Client: The target is a bacterial 4a-hydroxytetrahydrobiopterin dehydratase: MWAEDNGKLKKTFEFKDFQEAFGFMTRIAFIAEAHNHHPNWSNVYNKVFIELTTHDAGNTVTEKDRKLAQAIDNI

The starting antibody Fv, numbered sequentially along each chain, is: VH: QVQLVQSGAEVKKPGASVKVSCKAFGYTSDFYLIHWVRQAPGQGLEWVGWIFPNFDTARYAQKFQGRVTMTRDTSISTAYMELSRLRSDDTAVYYCAREPLKKRYGFDSWGQGTMVTVSS VL: DIQMTQSPSSVSASVGDRVTIACQASQYIFSYLNWYQQRPGKAPQLLIYKASTLQSGVPSRFSGSGSGTDFTLTINSLQPEDFATYYCQQAFILLPTFGGGTKLEIK

Co-folded model of the target and the binder:
């Protein structure tokens, strides 16, 4: 479940190990590029922390963020 | 459970375009990519590109960039690949294949293939 | 692009034999490697995904192993219906690439 906080959608994903976390990130990278909308994110071992916002809308949550969030949830 | 059915064989002249369809039967609620993969006579498999039908977004292999367009019509569960400026070395069987995103590790359903022949 | 090199390009074997097919990636792909079987005149079918997981309905005589850059498909107790061409495919990034294929002929 994505939390909306301070103009951002935030979610943490947890995996079995680093391979699964990084594999998840590599697929997101290609989907994000195809959407022309990119996350602010980080990874620590088996966890991926993702934040989505729209910078040119004053750092607020827009439909671009919600669409990418939906795509990410199905990866 | 999911079946992909492609349009029939095409014979084209150099310089023409071809549009191949791939219709999905069998319901799935999952998000998926439709890949297009071609195989020239006696040759191996060559990836052409994918389309993400839910968002109408696509990515193409560099070799085909500028000549291929992938589209979809979700109302009839159909994906399309159009290849333009055809030349003889585009002669191949063109497959569509489904990759479920949640499974993300394989093309688990393939269409039957569409033979496209490009000859003078 | 991540290049996939298969060896051998062809192999002849007898029913009951054990056959091993190799696939090498041009860079580290963890375990994100799939295997497909293509019988003559047919579309490819997924056999194995994520290096070693058998797709539903695939006989247990098929197995996959490896990680990183070096991967192996093994067929134990070869059967007549295993006459086909086998392809590896990297699934690490959403720019899929296939190996050149290995044609398996049954003596």

Consultant: All structures and binding outcomes here are computed, not measured.

Client: What does light Leu95→Thr do to complex formation?

Consultant: It is predicted to be disfavoured, so the starting design remains the parent. Light Leu95 rests against target Phe30. A shorter, more polar threonine may suit that ring less well, but the variant cannot be placed reliably.

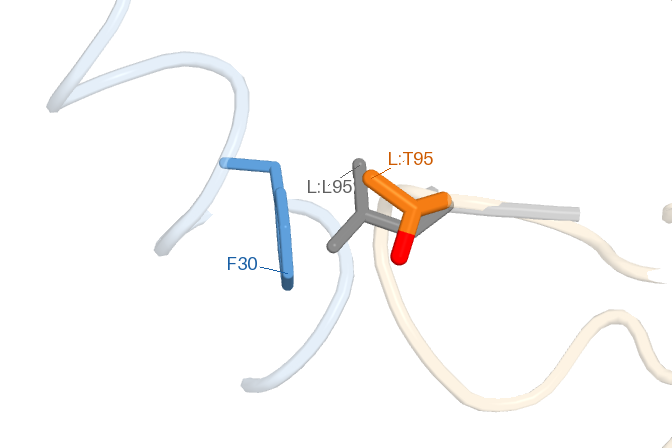
Light Leu95→Thr overlaid on the parent's pose, with the old side chain gray, the new one orange and target Phe30 blue. These views use one predicted model apiece and draw its polar contacts as dashes; the text goes by what most predictions agree on, which may be fewer bonds.

Client: Should I worry about heavy Phe31→Tyr/Arg104→Leu?

Consultant: Yes, binding is predicted to worsen greatly. Heavy Phe31 lies against target Gln70 and Asn74. Heavy Arg104 forms a salt bridge with target Glu20 and a hydrogen bond to the Gly23 backbone, though it sits near the similarly charged Arg27. The variant's geometry is uncertain, and neither edit can be blamed alone.

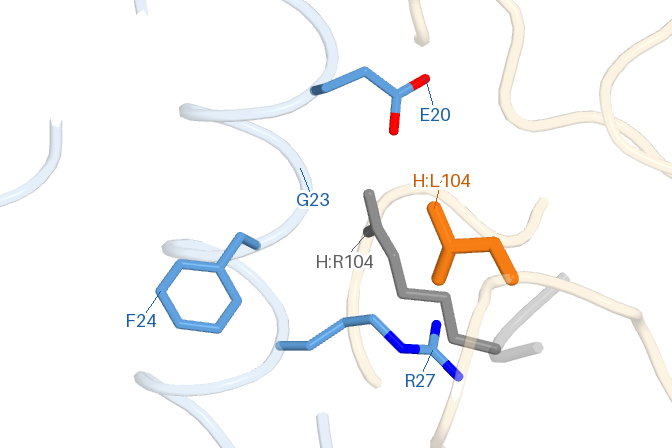
Heavy Arg104→Leu overlaid on the parent's pose, near target Glu20, Gly23 and Arg27.

Client: If built, would heavy Thr57→Ala/light Phe92→Leu beat the parent?

Consultant: Most likely, yes, by prediction, and it becomes the parent. Heavy Ala57 keeps threonine's contact with target Ala34 but leaves His35. Light Leu92 still touches target Phe22 and hydrogen-bonds through its backbone to Thr26, without packing there. Elsewhere, heavy Phe31 reaches target Ala71 and heavy Leu101 reaches target Ile75, while heavy Phe55 leaves target Gln70. Smaller side chains may let the loops settle better, though neither edit is isolated.

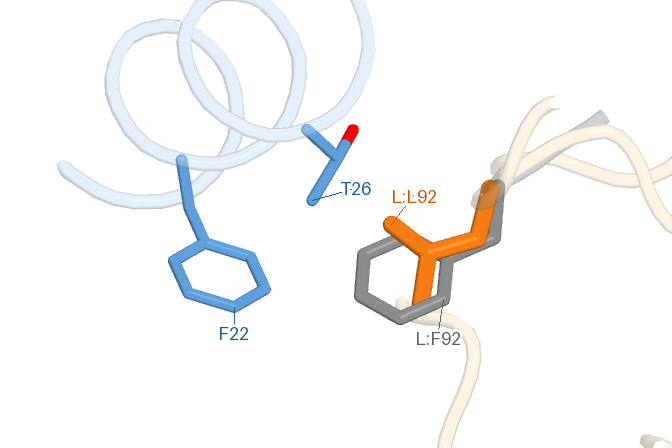
Light Phe92→Leu beside target Phe22 and Thr26.

Client: Does light Ser31→Gln/Leu95→Ala give the target a stronger partner?

Consultant: No, a weaker one is predicted. Light position 31 trades a hydrogen bond from its backbone to target Gln19 for a bond to Glu20. Light Ala95 still meets target Phe30, but offers less nonpolar surface than leucine. That could contribute, as with threonine earlier.

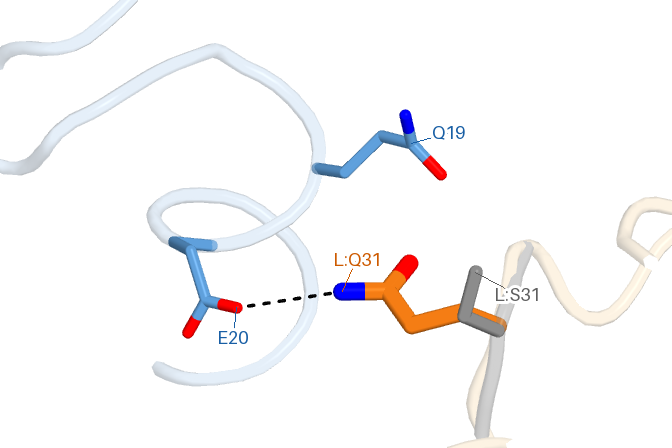
Light Ser31→Gln beside target Gln19 and Glu20.

Client: What is the prediction for heavy Arg104→Val/light Tyr32→Phe?

Consultant: Complex formation is predicted to be favoured, and both edits carry forward. In this parent, heavy Arg104 bonds to the target Gly23 backbone and lies against Arg27, with no bridge to Glu20. Valine makes no lasting contact, so relief of charge repulsion is plausible. Light Phe32 loses tyrosine's hydrogen bond to the target Gln19 backbone but stays against Gln19 and Gly23. Target Thr26 gains contact with light Ile93 and loses its bond to light Leu92. Credit is uncertain, especially since the earlier pair that removed this arginine fares so poorly.

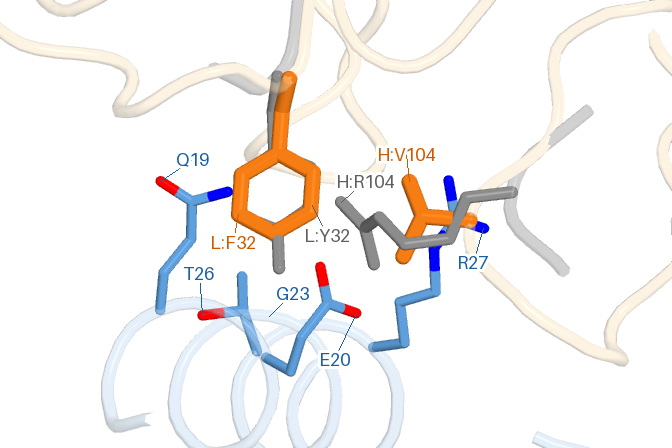
Light Tyr32→Phe and heavy Arg104→Val near target Gln19, Glu20, Gly23 and Arg27.

Client: Is heavy Phe55→Leu a cause for concern?

Consultant: No, it is expected to enhance binding, and it becomes the parent. Leucine keeps the contacts with target His35, Lys67 and Ala71 while giving up Ile31 and Leu68. Heavy Trp50 now meets target Ile31, heavy Ala57 meets target His35, and heavy Leu101 meets target Arg27. A smaller hydrophobic group seems to fill this spot while letting its neighbours approach.

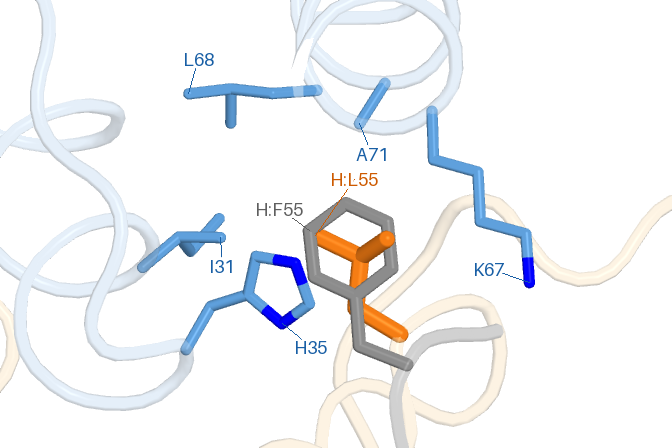
Heavy Phe55→Leu among target Ile31, His35, Lys67, Leu68 and Ala71.

Client: Would heavy Leu101→Val/light Ile93→Gln outdo the parent?

Consultant: Probably not; predicted binding falls far short. Heavy position 101 swaps packing against target Arg27 and Ile31 for contact with Ile75 and a backbone hydrogen bond to Arg27. Light Gln93 keeps target Phe30 but loses Thr26, and the light Leu92 backbone loses a bond to target Arg27. Poorer nonpolar coverage may be the cost.

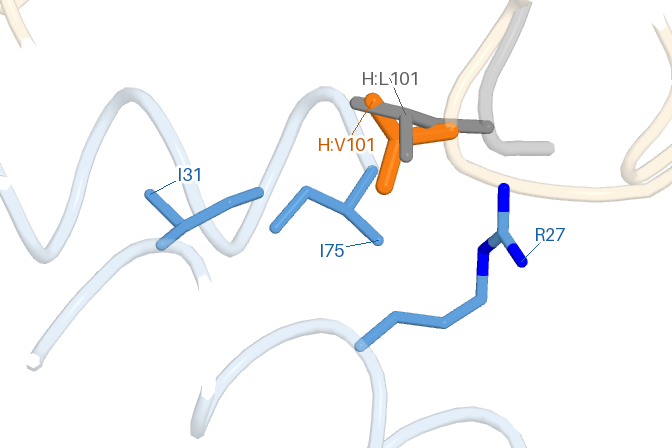
Heavy Leu101→Val with target Arg27, Ile31 and Ile75.

Client: Does heavy Tyr105→Arg/light Leu92→Pro make a stronger partner?

Consultant: No, a much weaker one in the predictions. Heavy Tyr105 hydrogen-bonds to the backbone of target Gly23 and Phe24 and lies against Arg27, whereas arginine finds no stable contact. Light Leu92 touches target Phe22 and bonds through its backbone to Arg27, whereas proline only grazes the surface. Light Ala91 also loses its bond to target Arg27. Added positive charge and a constrained backbone could both disturb that site.

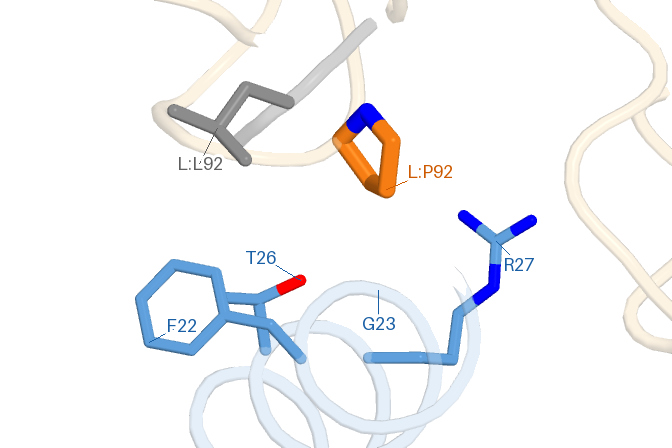
Light Leu92→Pro near target Phe22, Gly23, Thr26 and Arg27.

Client: How does heavy Leu55→Ser affect complex formation?

Consultant: It is predicted to be strongly disfavoured. Leucine's contacts with target His35, Lys67 and Ala71 dwindle to a brush with His35. Despite some gains elsewhere, heavy Trp50 leaves target Ile31 and heavy Leu101 leaves target Arg27. Shrinking this residue apparently helps only while enough hydrophobic bulk remains.

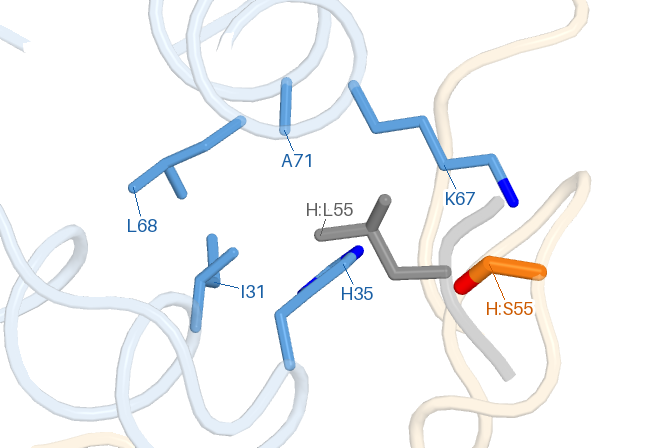
Heavy Leu55→Ser near target His35, Lys67 and Ala71.

Client: Need I worry about light Phe32→Gln/Leu94→Gln?

Consultant: Yes, modelled binding is far worse. Light Gln32 gives up the ring's hold on target Gln19 and Gly23. Light Gln94 still meets target Arg27 and Phe30, but brings a polar amide where leucine is hydrophobic. Heavy Leu101 and Tyr105 also lose contacts, suggesting that the disturbance spreads across chains.

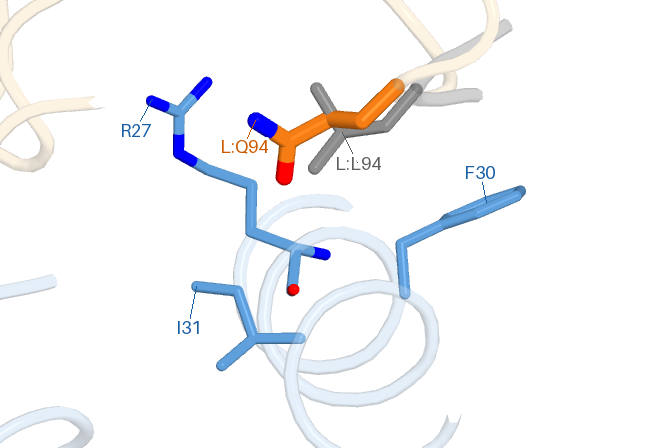
Light Leu94→Gln beside target Arg27, Phe30 and Ile31.

Client: Assuming heavy Tyr105→Trp/light Leu95→Pro were built, would it beat the parent?

Consultant: Probably not; it is predicted to trail by a wide margin. Heavy Trp105 touches target Gly23, Phe24, Arg27 and Ile75, but lacks tyrosine's hydrogen bonds to the target backbone. Light Pro95 lets go of target Phe30. Either loss might outweigh the larger ring's reach.

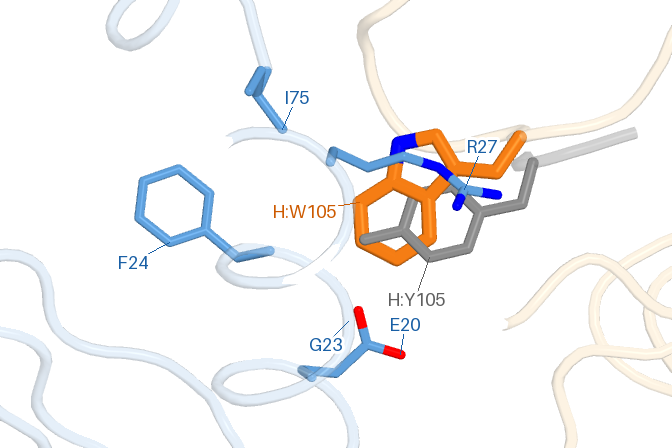
Heavy Tyr105→Trp among target Gly23, Phe24, Arg27 and Ile75.

Client: Is heavy Glu99→Arg/light Leu94→Lys a stronger partner than the parent?

Consultant: No, it is computed to be far weaker. The edits remove heavy Glu99's salt bridge to target Arg27 and replace light Leu94, which lies against target Arg27 and Phe30. The new positive charges probably repel that arginine, though there is no dependable structure to show it.

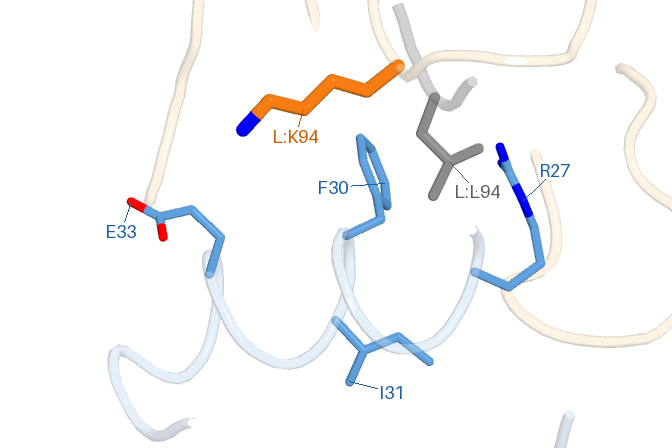
Light Leu94→Lys near target Arg27, Phe30, Ile31 and Glu33.

Client: What outcome do you expect for heavy Glu99→Leu/light Ile93→Pro?

Consultant: Complex formation is predicted to be heavily disfavoured. Leucine cannot pair with the charge of target Arg27, and proline may reshape the loop where light Ile93 meets target Thr26 and Phe30. The new contacts are unresolved in this round, so both explanations are inferences.

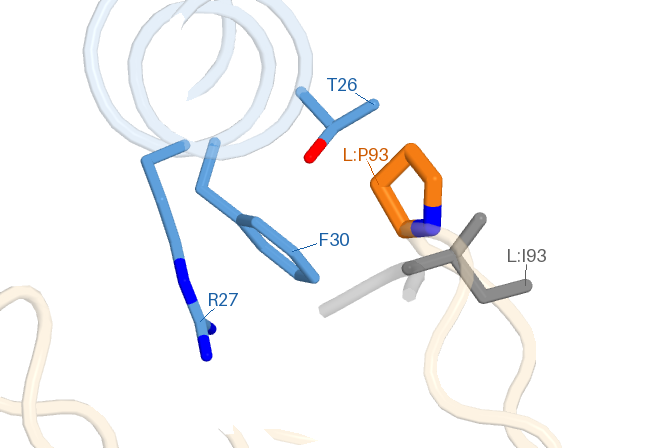
Light Ile93→Pro beside target Thr26, Arg27 and Phe30.

Client: Should heavy Phe31→Ile worry me?

Consultant: Yes, binding is predicted to drop sharply. Phenylalanine spans target Gln70, Ala71 and Asn74, while isoleucine reaches only Asn74. Heavy Leu101 and Tyr105 lose contacts too. A broad ring seems to cover this stretch of helix better than a branched side chain.

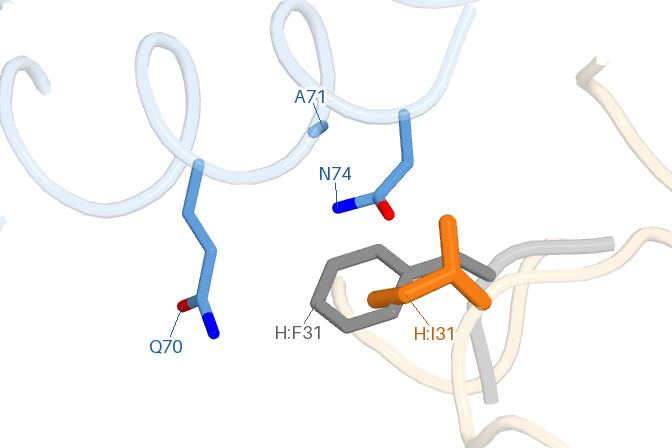
Heavy Phe31→Ile beside target Gln70, Ala71 and Asn74.

Client: Would a light Leu94→Tyr variant bind better than the parent?

Consultant: Probably not; it is expected to fall far behind. Tyrosine keeps target Arg27 and Phe30 and adds Ile31. However, heavy Leu101 leaves target Arg27, and heavy Tyr105 loses its packing against target Gly23 and its bond to Phe24. The larger ring may unsettle the neighbouring heavy loop.

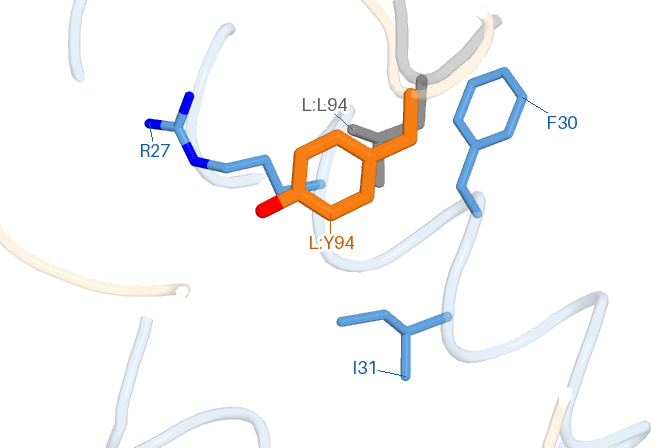
Light Leu94→Tyr with target Arg27, Phe30 and Ile31.

Client: Does heavy Leu55→Lys/light Leu94→Gln give the target a stronger partner?

Consultant: No, a far weaker one is predicted. Lysine puts a positive charge where heavy Leu55 meets target His35, Lys67 and Ala71, and glutamine puts an amide where light Leu94 meets target Arg27 and Phe30. Repulsion and lost hydrophobic contact are plausible, but the variant's placement is uncertain.

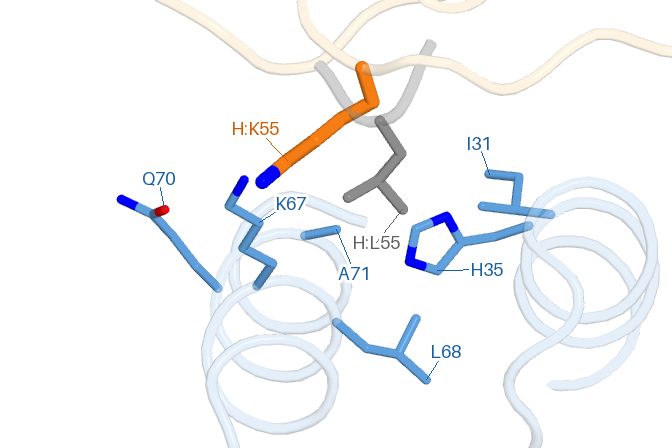
Heavy Leu55→Lys overlaid on the parent's pose, near target His35, Lys67 and Ala71.

Client: Which design ranks best overall?

Consultant: The one carrying heavy Phe55→Leu/Thr57→Ala/Arg104→Val and light Tyr32→Phe/Phe92→Leu. Its interface is confidently modelled, and its predicted binding is far better than the start's. Its sequence is: VH: QVQLVQSGAEVKKPGASVKVSCKAFGYTSDFYLIHWVRQAPGQGLEWVGWIFPNLDAARYAQKFQGRVTMTRDTSISTAYMELSRLRSDDTAVYYCAREPLKKVYGFDSWGQGTMVTVSS VL: DIQMTQSPSSVSASVGDRVTIACQASQYIFSFLNWYQQRPGKAPQLLIYKASTLQSGVPSRFSGSGSGTDFTLTINSLQPEDFATYYCQQALILLPTFGGGTKLEIK

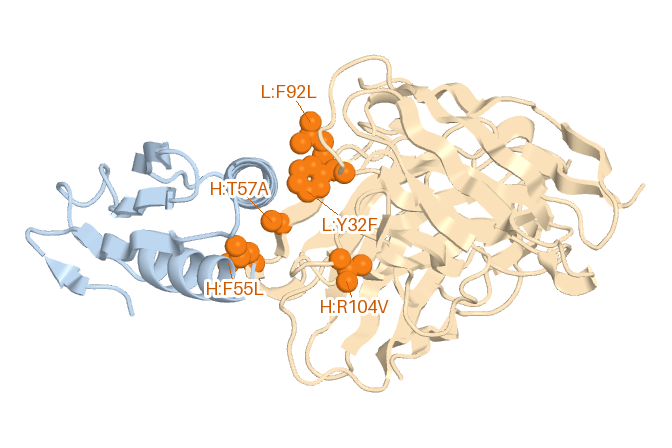
The whole final complex, with the target pale blue, the binder pale orange and side chains that differ from the start as orange spheres.

Client: What does this target want from a binder?

Consultant: The predictions favour well-fitted hydrophobic side chains along its helices, with polar partners around target Arg27. That arginine pairs with heavy Glu99, bonds to the backbone of light Ala91 and Leu92, and lies against heavy Leu101 and Tyr105, whose hydroxyl suits the nearby target backbone.

They favour aliphatic residues at light 92 to 95, over target Phe22, Thr26 and Phe30, and leucine at heavy 55, ahead of both phenylalanine and serine. Aromatic rings suit heavy 31 and probably light 32. Heavy Trp50 and Phe52, light Phe30 and the salt bridge from light Lys50 to target Glu20 also line the interface, though no round tests them.

They argue against positive charge near target Arg27 or Lys67, prolines or polar replacements in that light loop, and extra bulk at light 94. Many of these edits come in pairs, so the firmest lessons concern heavy 31 and 55 and light 94 and 95.